Designing a minibinder against ribosomal silencing factor RsfS

The surface covered by the binder combines an exposed loop, part of a β-sheet and a neighbouring helical patch, with acidic side chains scattered among hydrophobic ones. It belongs to ribosomal silencing factor RsfS from a Chloroflexota bacterium, and the 90-residue binder meets it mainly through its second and third helices. Nothing here is measured in a lab: the structures are predicted, and each effect is called from the modelled interface.

Target: MERPRRVKSPRKLPRKAEPQGILDFAHLAIDAVESKKGSAIVLLDVRNLSMFTDYFLICSGESERQIKAIAGGVQEALDTGGLRRLGHEGSAESGWVLLDYGDLMVHIFAPEQRDYYDLEELWKEAPRVVTIQ

Starting binder: RIKLRNYVKREFNRLLARLEVEEEEEEEEEEVDVFEIVISSDNKKTIKRAFRRLLKDFAKENKLDLKTVLLQAEQILIEDNYRRILYIVQ

Computed backbone of the complex, before any changes:
């Protein structure tokens, strides 16, 4: 055998610790939010409530700069973990950024916009898997 | 303004019909319509994925903000009691 081993393309899977499901990716995203000093982190289980997704991660950033940093941190962490981003909506200037990962939706709010849209009231029946701060 | 509400209801019902999901509907206008829907776990993810795509298409065609469209679609489904449709009877 002249070619004992050639790694063709490991692009589809991480080599270290593979996230086993969407919850593992959610925890990676939470770590990223915390590393950027994001606050009021809530992970909602909407698998039996939402028609569009399985989990909502909701967090706050105090400034446009921090919201941008949080969004960038989450995207970098999830890209490295192997979860493909399906969409990016909104802007830090508007106070509401949505990162769409399919079965996980990441909402990054300025505090005023978070209170105005009040997604947590809409999903008050959803189990809170994680609550930080 | 009500275009999203009509779109959500129409396309959701079409999606259920294509996946052979049975829906029982009682015509009681003063209270919540009671639905029993049998959705396999495989069909559940397929439905969510298809519906996300439909709403993205709607937002694009109407030049609307997708975040708001998604939020309003969830509100519409809750108001029309569609949230209970996701119960899986096994």
């Amino acid at each position: 055998m002249e070619r004992p081993r050639r790694v063709k393309s490991p692009r589809k899977l991480p080599r270290k610790a593979e996230p086993q499901g969407i919850l593992d990716f959610a925890h990676l995203a939470i770590d990223a939010v915390e590393s950027k000093k994001g606050s009021a982190i809530v992970l909602l289980d909407v698998r039996n409530l939402s028609m569009f997704t399985d989990y909502f991660l909701i967090c706050s950033g105090e400034s446009e700069r921090q919201i941008k940093a949080i969004a960038g941190g989450v995207q970098e962490a999830l890209d490295t973990g192997g979860l493909r981003r399906l969409g990016h909506e909104g802007s830090a200037e508007s106070g509401w950024v949505l990162l769409d990962y399919g079965d996980l939706m990441v909402h990054i709010f300025a505090p005023e916009q978070r209170d105005y849209y009040d997604l947590e009231e809409l999903w008050k029946e959803a189990p809170r898997v994680v609550t930080i701060q | 303004r009500i275009k999203l509400r009509n779109y959500v209801k129409r396309e959701f019902n079409r999606l259920l019909a294509r996946l052979e999901v049975e829906e029982e509907e009682e015509e009681e206008e003063e209270e919540v319509d009671v639905f029993e829907i049998v959705i396999s776990s495989d069909n559940k993810k397929t439905i969510k994925r298809a519906f996300r795509r439909l709403l993205k298409d709607f937002a694009k065609e109407n030049k609307l903000d997708l975040k708001t469209v998604l939020l309003q679609a969830e509100q519409i489904l809750i108001e029309d009691n569609y949230r209970r449709i996701l119960y899986i009877v096994q």

Substitutions always refer to the binder, and each step is made on the running best and compared with it.

1. We begin with p.Arg52Gln + p.Leu55Arg, and predicted binding worsens sharply. In helix 2 of the starting binder, Arg52 hydrogen-bonds to the backbone of target Phe52 and Gly102 and forms a salt bridge with target Asp103, while Leu55 rests against the Phe52 ring. The variant has no reliable bound position. Losing a charge near an acidic loop and placing one beside an aromatic ring could both contribute.

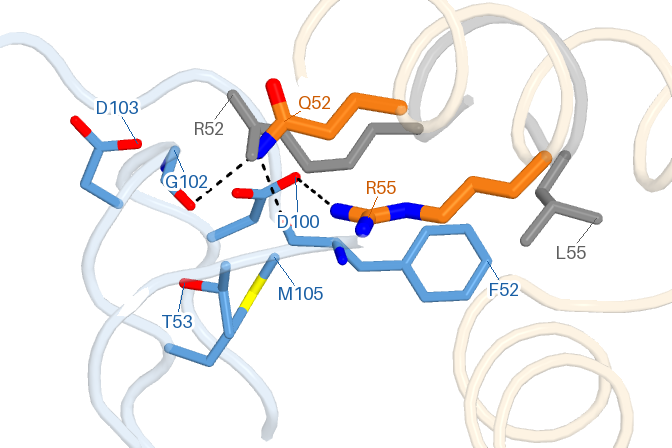
Binder p.Arg52Gln + p.Leu55Arg near target Phe52, Gly102 and Asp103, with old side chains gray, new ones orange and target residues blue. Only one of the repeated predictions is pictured each time, with dashes for its possible hydrogen bonds; the text counts only contacts that most of the models share.

2. What is modelled here is p.Ser41Gln + p.Ile47Phe, and it appears to enhance binding. Both sit in helix 2. Position 41 makes no consistent target contact, and position 47 only grazes target Met51, before and after. Binder Arg52 gains packing against target Met105, but the substituted residues' own contacts do not explain the result. The pair enters the running best.

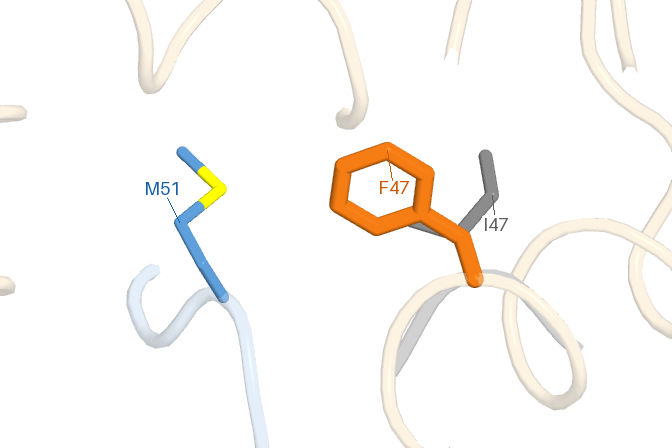
Binder p.Ile47Phe beside target Met51.

3. The pair p.Glu74Met + p.Arg83Leu seems, in the model, to hurt binding badly. Binder Glu74, in helix 3, hydrogen-bonds to target Ser50 and the Met51 backbone and packs against target Phe52 and Trp123. Binder Arg83, in a loop, lies along target Leu49 and Met51 and pairs with Glu125. Hydrophobic replacements cannot supply those polar bonds, which may be why no convincing complex emerges.

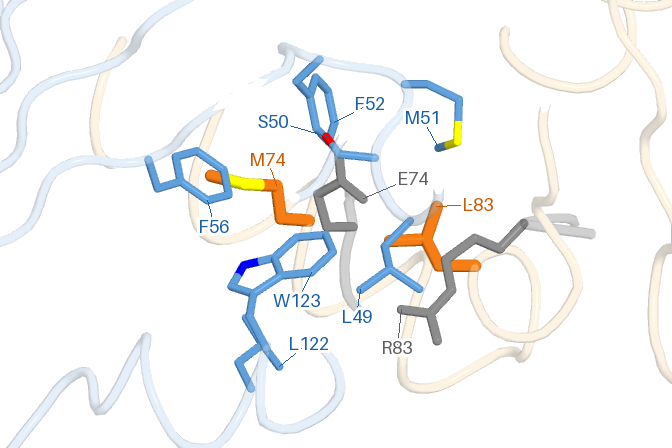
Binder p.Glu74Met + p.Arg83Leu among target Leu49, Ser50, Met51, Phe52 and Trp123.

4. Once p.Leu71Asp is introduced, the binder is predicted to become far weaker. Binder Leu71, in helix 3, packs against target Leu119, and with aspartate the model cannot place the binder with confidence. A short, charged side chain probably pays to shed its water here and gets little packing in return. As a lone substitution, it pins the loss on this position.

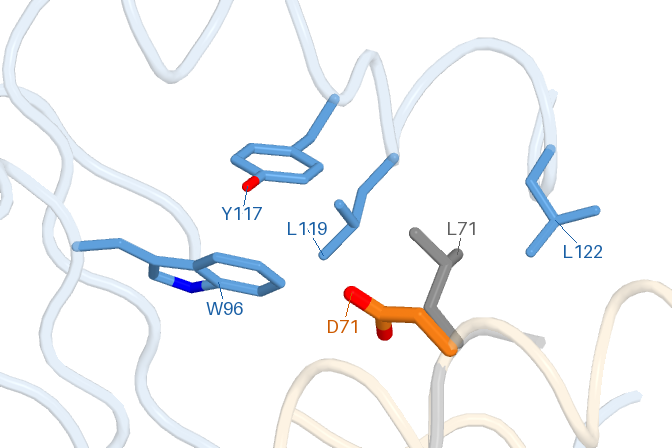
Binder p.Leu71Asp, overlaid on the earlier pose, near target Tyr117 and Leu119.

5. When you put p.Arg52Met + p.Glu74Ala into the binder, predicted affinity falls steeply. Methionine keeps some of arginine's reach toward target Phe52 and Met105 but lacks its charge and hydrogen-bond donors. Alanine can neither span the gap to target Trp123 nor bond to Ser50 as Glu74 does. No dependable arrangement is found, and either loss could be responsible.

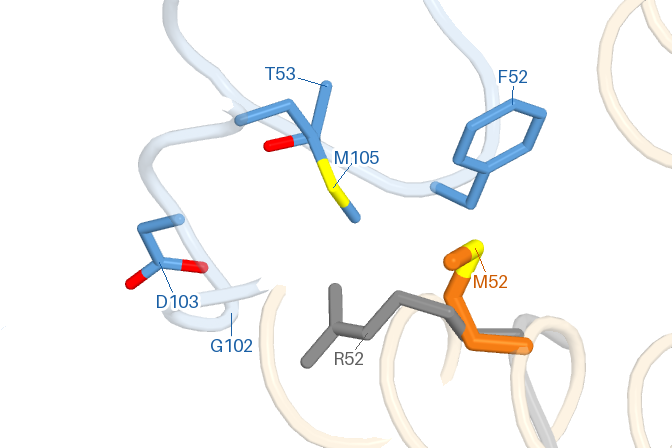
Binder p.Arg52Met, overlaid on the earlier pose, near target Phe52, Gly102 and Met105.

6. Next comes p.Arg52Trp + p.Glu74Trp, and predicted binding is much worse. The same two polar residues, which bond to the target backbone around Met51 and Phe52, give way to large rings, and the binder again finds no secure position. Extra hydrophobic surface does not seem to compensate for those bonds, and the rings may also crowd the site.

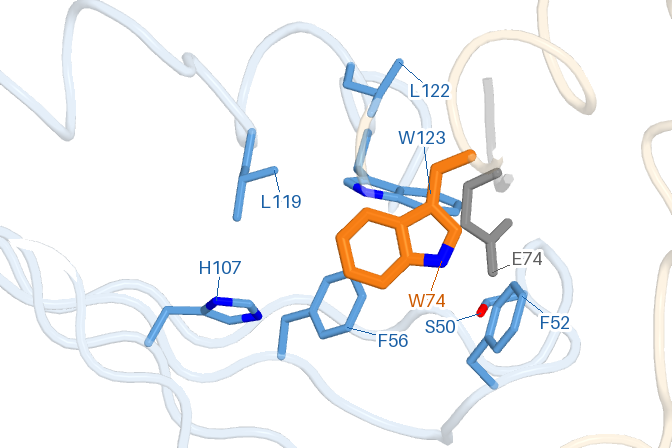
Binder p.Glu74Trp among target Ser50, Phe52, Leu122 and Trp123.

7. Modelled on its own, p.Gln75Lys appears to strengthen binding. Both residues pack from helix 3 against target Leu122, and in the variant binder Phe51 and Ala73 pick up contact with target Phe52. Lysine's long hydrocarbon stem may suit the leucine, and its charge may suit a generally acidic surface, although no new salt bridge appears. The running best now includes Lys75.

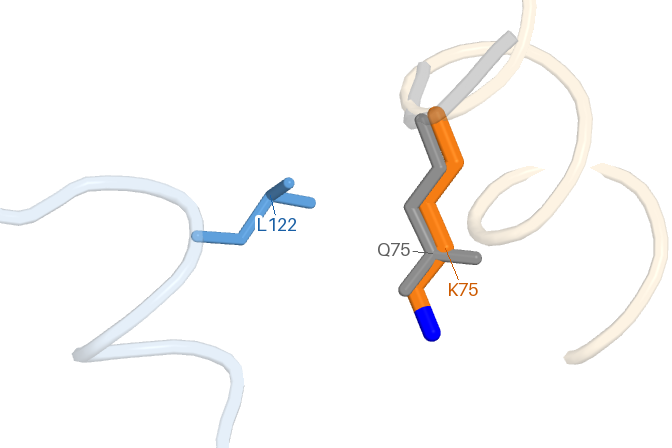
Binder p.Gln75Lys beside target Leu122.

8. The combination p.Phe51Val + p.Ala73Asp seems to damage predicted binding severely. Binder Phe51 covers target Met51 and Phe52 from helix 2, while Ala73 meets that same Phe52 from helix 3. Valine shrinks the cover on one side and aspartate brings a charge to the other. Either could spoil this hydrophobic enclosure, and the variant has no trustworthy bound structure.

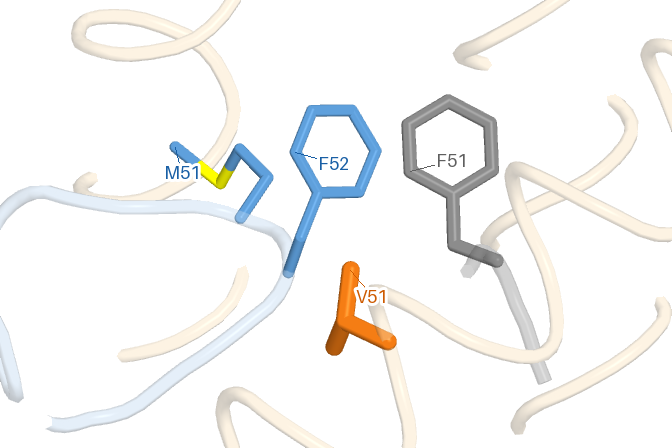
Binder p.Phe51Val, overlaid on the earlier pose, beside target Met51 and Phe52.

9. With p.Lys45Arg + p.Ala73Trp in place, the binder is expected to be far weaker. Binder Lys45, in helix 2, forms salt bridges with target Asp54 and Asp103, which arginine could in principle preserve. Tryptophan in alanine's small space against target Phe52 is the likelier problem, but the substitutions come together and yield no reliable complex to inspect.

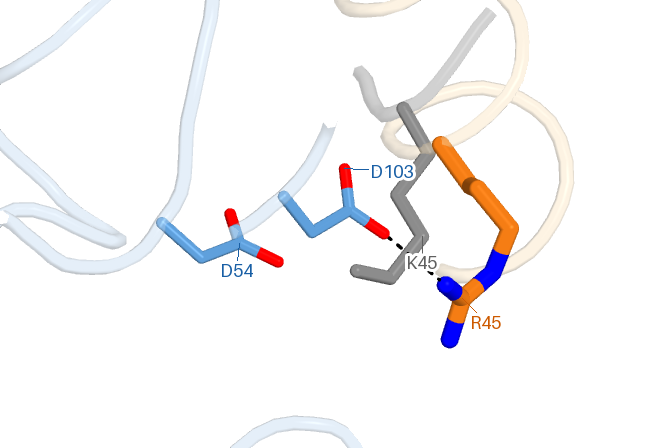
Binder p.Lys45Arg near target Asp54 and Asp103.

10. Put p.Thr68Phe + p.Glu74Val into the binder, and computed affinity drops a long way. Binder Thr68, in helix 3, only brushes target Trp96, whereas Glu74 is closely engaged with target Ser50, Met51 and Phe52. Valine cannot make its hydrogen bonds and is less comfortable in a helix. The model settles on no clear placement, as with the earlier Glu74 replacements, though the added phenylalanine could share the blame.

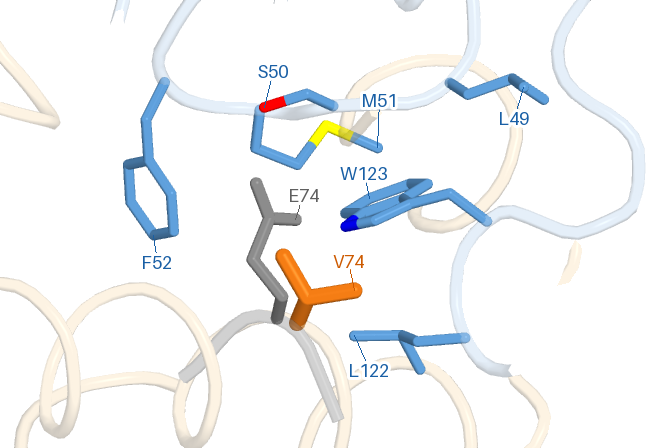
Binder p.Glu74Val, overlaid on the earlier pose, near target Ser50, Met51, Phe52 and Trp123.

11. Here the substitutions are p.Arg52Lys + p.Leu55Met, and predicted binding improves. Binder Lys52 gives up arginine's backbone hydrogen bonds but keeps its packing on target Phe52 and Met105 and gains a salt bridge with target Asp100. Met55 lies against Phe52 as leucine did. Unlike step 1, this keeps position 52 positive and position 55 hydrophobic, suggesting that these properties matter more than the particular bonds. Both join the running best, with the credit unresolved.

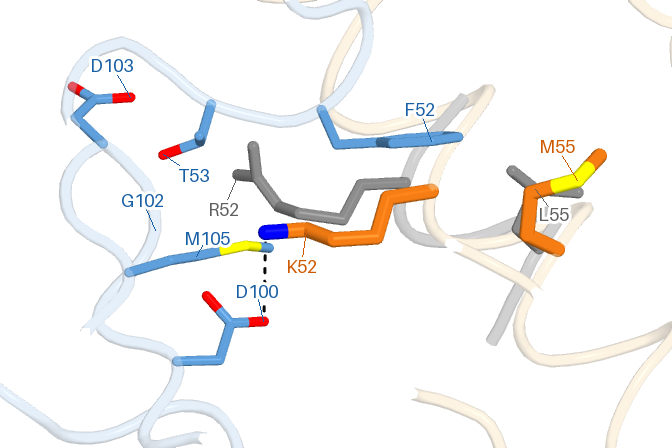
Binder p.Arg52Lys + p.Leu55Met near target Phe52, Asp100 and Met105.

12. In the model, p.Val34Gly appears to leave binding essentially unaffected. This binder loop position has no lasting contact with the target as either residue, so there is little at the interface to lose. The running best keeps valine.

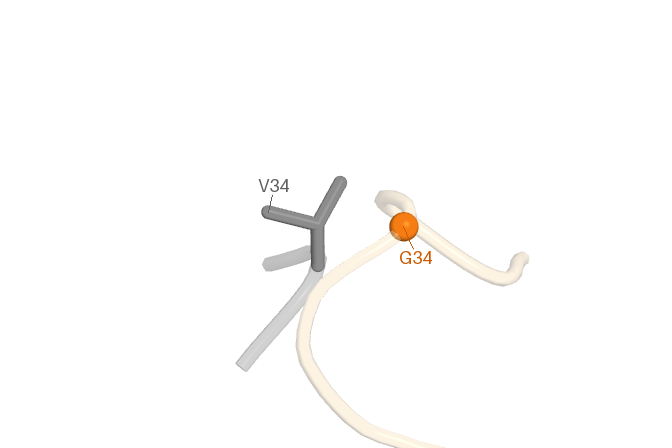
Binder p.Val34Gly, with no target residue close enough to be drawn.

13. The substitution p.Lys44Leu seems to matter little for predicted binding. Binder Lys44, in helix 2, hydrogen-bonds to target Asn48 and the Arg47 backbone, while leucine merely skims Arg47. Water may compete well for those bonds, making them worth little overall. Lys44 stays.

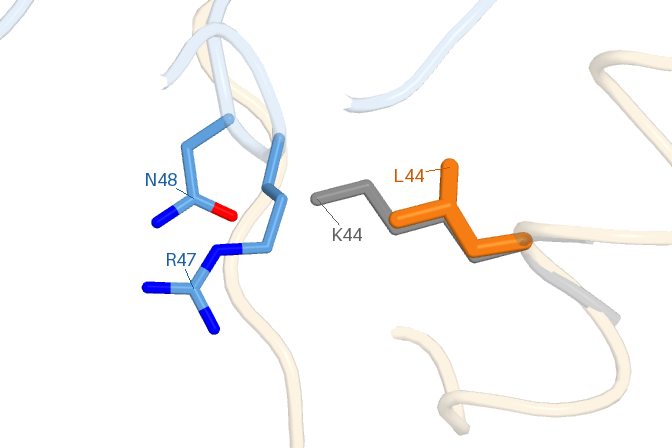
Binder p.Lys44Leu beside target Arg47 and Asn48.

14. Once p.Asp57Glu + p.Lys67Pro is introduced, the binder is predicted to be neither tighter nor weaker. Position 57, in helix 2, has no steady target contact either way. Pro67 retains lysine's packing on target Glu89, Trp96 and Leu98, losing Gly90, and binder Lys52 gains bonds to the backbone of target Phe52 and Gly102. Proline is probably tolerated because it sits near the start of helix 3. Neither substitution is kept.

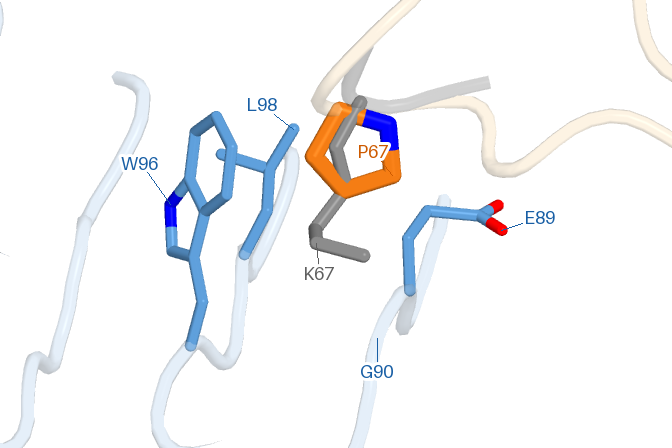
Binder p.Lys67Pro against target Glu89, Gly90, Trp96 and Leu98.

15. When you put p.Phe51Met + p.Leu77Gly into the binder, predicted affinity falls. The new methionine still touches target Phe52 but loses target Met51, which helix 3 also scarcely reaches once Leu77 becomes glycine. Binder Val8 moves against that target methionine and Lys52 gains backbone hydrogen bonds, evidently without making up the difference. Thinner hydrophobic cover is a plausible cause, and glycine may also loosen the helix.

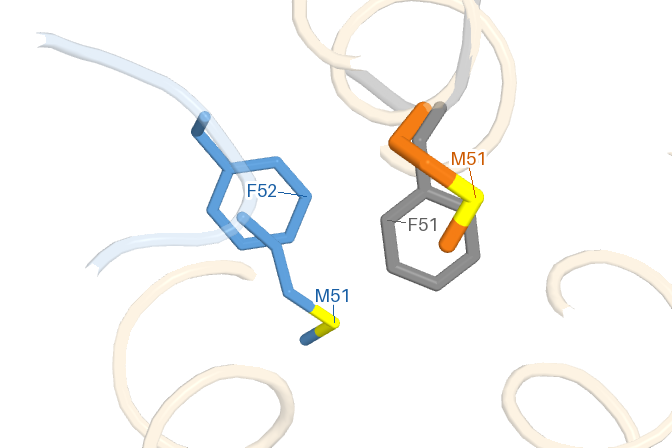
Binder p.Phe51Met beside target Met51 and Phe52.

16. We turn to p.Lys52Tyr + p.Lys67His, and predicted binding worsens greatly. Binder Tyr52 keeps the packing on target Phe52, Asp100 and Met105 but loses the salt bridge, while His67 touches the same target residues as proline did. Binder Lys56 gains a salt bridge with target Glu89, and Lys45 loses its bridge with target Asp54. Since position 67 tolerated losing its charge in step 14, suspicion falls mainly on position 52.

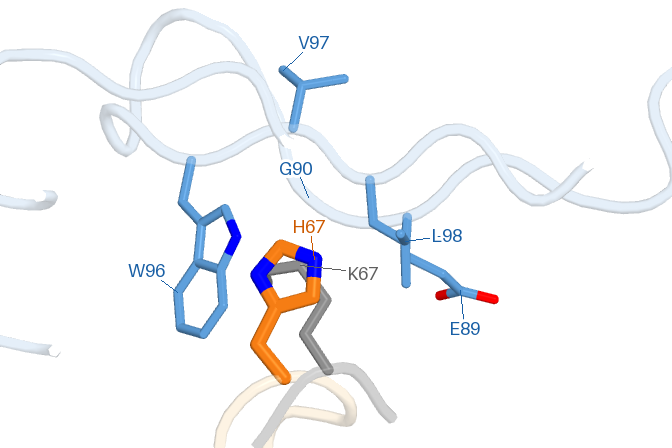
Binder p.Lys67His near target Glu89, Trp96 and Leu98.

17. What is modelled in this case is p.Thr68Glu + p.Ile78Lys, and it appears to leave binding about where it was. In helix 3, Glu68 gains packing and a hydrogen bond with target Tyr117. Lys78 exchanges isoleucine's packing on target Leu122 and Trp123 for a bond to the Leu122 backbone. Gains and losses may cancel, and the running best is unchanged.

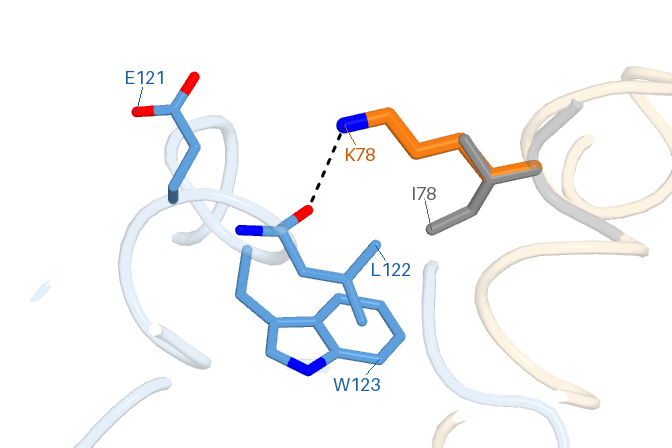
Binder p.Ile78Lys near target Leu122 and Trp123.

18. The pair p.Lys67Arg + p.Ala73Asp seems to hurt predicted binding heavily. Binder Arg67 adds hydrogen bonds to target Ser94 and the Trp96 backbone, and Asp73 bonds to target Ser50 and the Met51 backbone. However, the whole binder shifts: its Phe12 leaves target Met51, its Lys48 stops packing on target Phe52, and its Asp65 approaches the like-charged target Glu89. The new bonds apparently do not repay that disruption. Asp73, also present in step 8, is the likelier cause but is never tested alone.

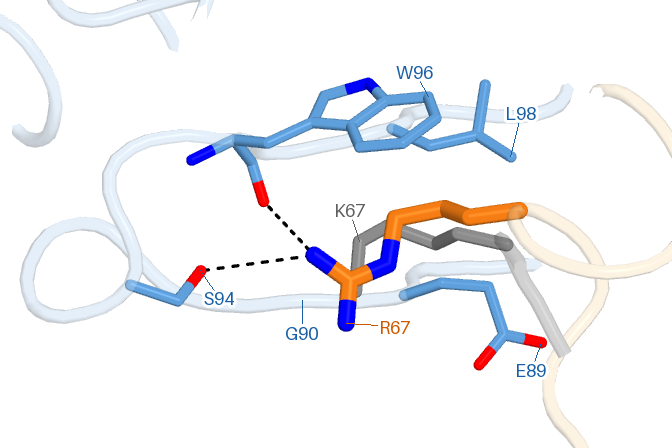
Binder p.Lys67Arg near target Glu89, Ser94, Trp96 and Leu98.

The best design overall is the one from step 11, carrying p.Ser41Gln + p.Ile47Phe + p.Arg52Lys + p.Leu55Met + p.Gln75Lys. It has a confidently modelled interface and is predicted to bind far better than the starting design.

Final binder: RIKLRNYVKREFNRLLARLEVEEEEEEEEEEVDVFEIVISQDNKKTFKRAFKRLMKDFAKENKLDLKTVLLQAEKILIEDNYRRILYIVQ

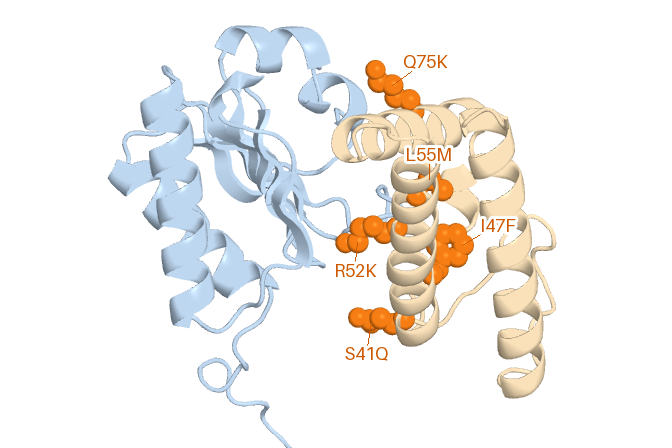
The final complex, with the target pale blue, the binder pale orange and side chains that differ from the start as orange spheres.

The predictions favor a binder that encloses the target's Met51 and Phe52 in hydrophobic side chains. Binder Phe12, Phe51, Met55, Leu70, Leu77 and Leu86 provide that cover, with a small alanine at 73. Around it, they favor positive charge facing the target's aspartates: binder Lys52 meets Asp100, Lys45 meets Asp54 and Asp103, and Lys48, never varied, meets Asp54 and the loop backbone. Glutamate at binder position 74, bonded to target Ser50 and the Met51 backbone, also looks important, although every replacement came with another substitution. On the target's helical patch, the predictions favor hydrophobic Leu71 against Leu119 and Lys75 along Leu122.

Binder positions 34 and 44 appear forgiving, as do 57, 67, 68 and 78 in certain pairings. The changes to avoid, by these predictions, are aspartate at 71, bulk or negative charge at 73, an uncharged residue at 52, a hydrophobic residue at 74, and thinner packing around target Met51 and Phe52.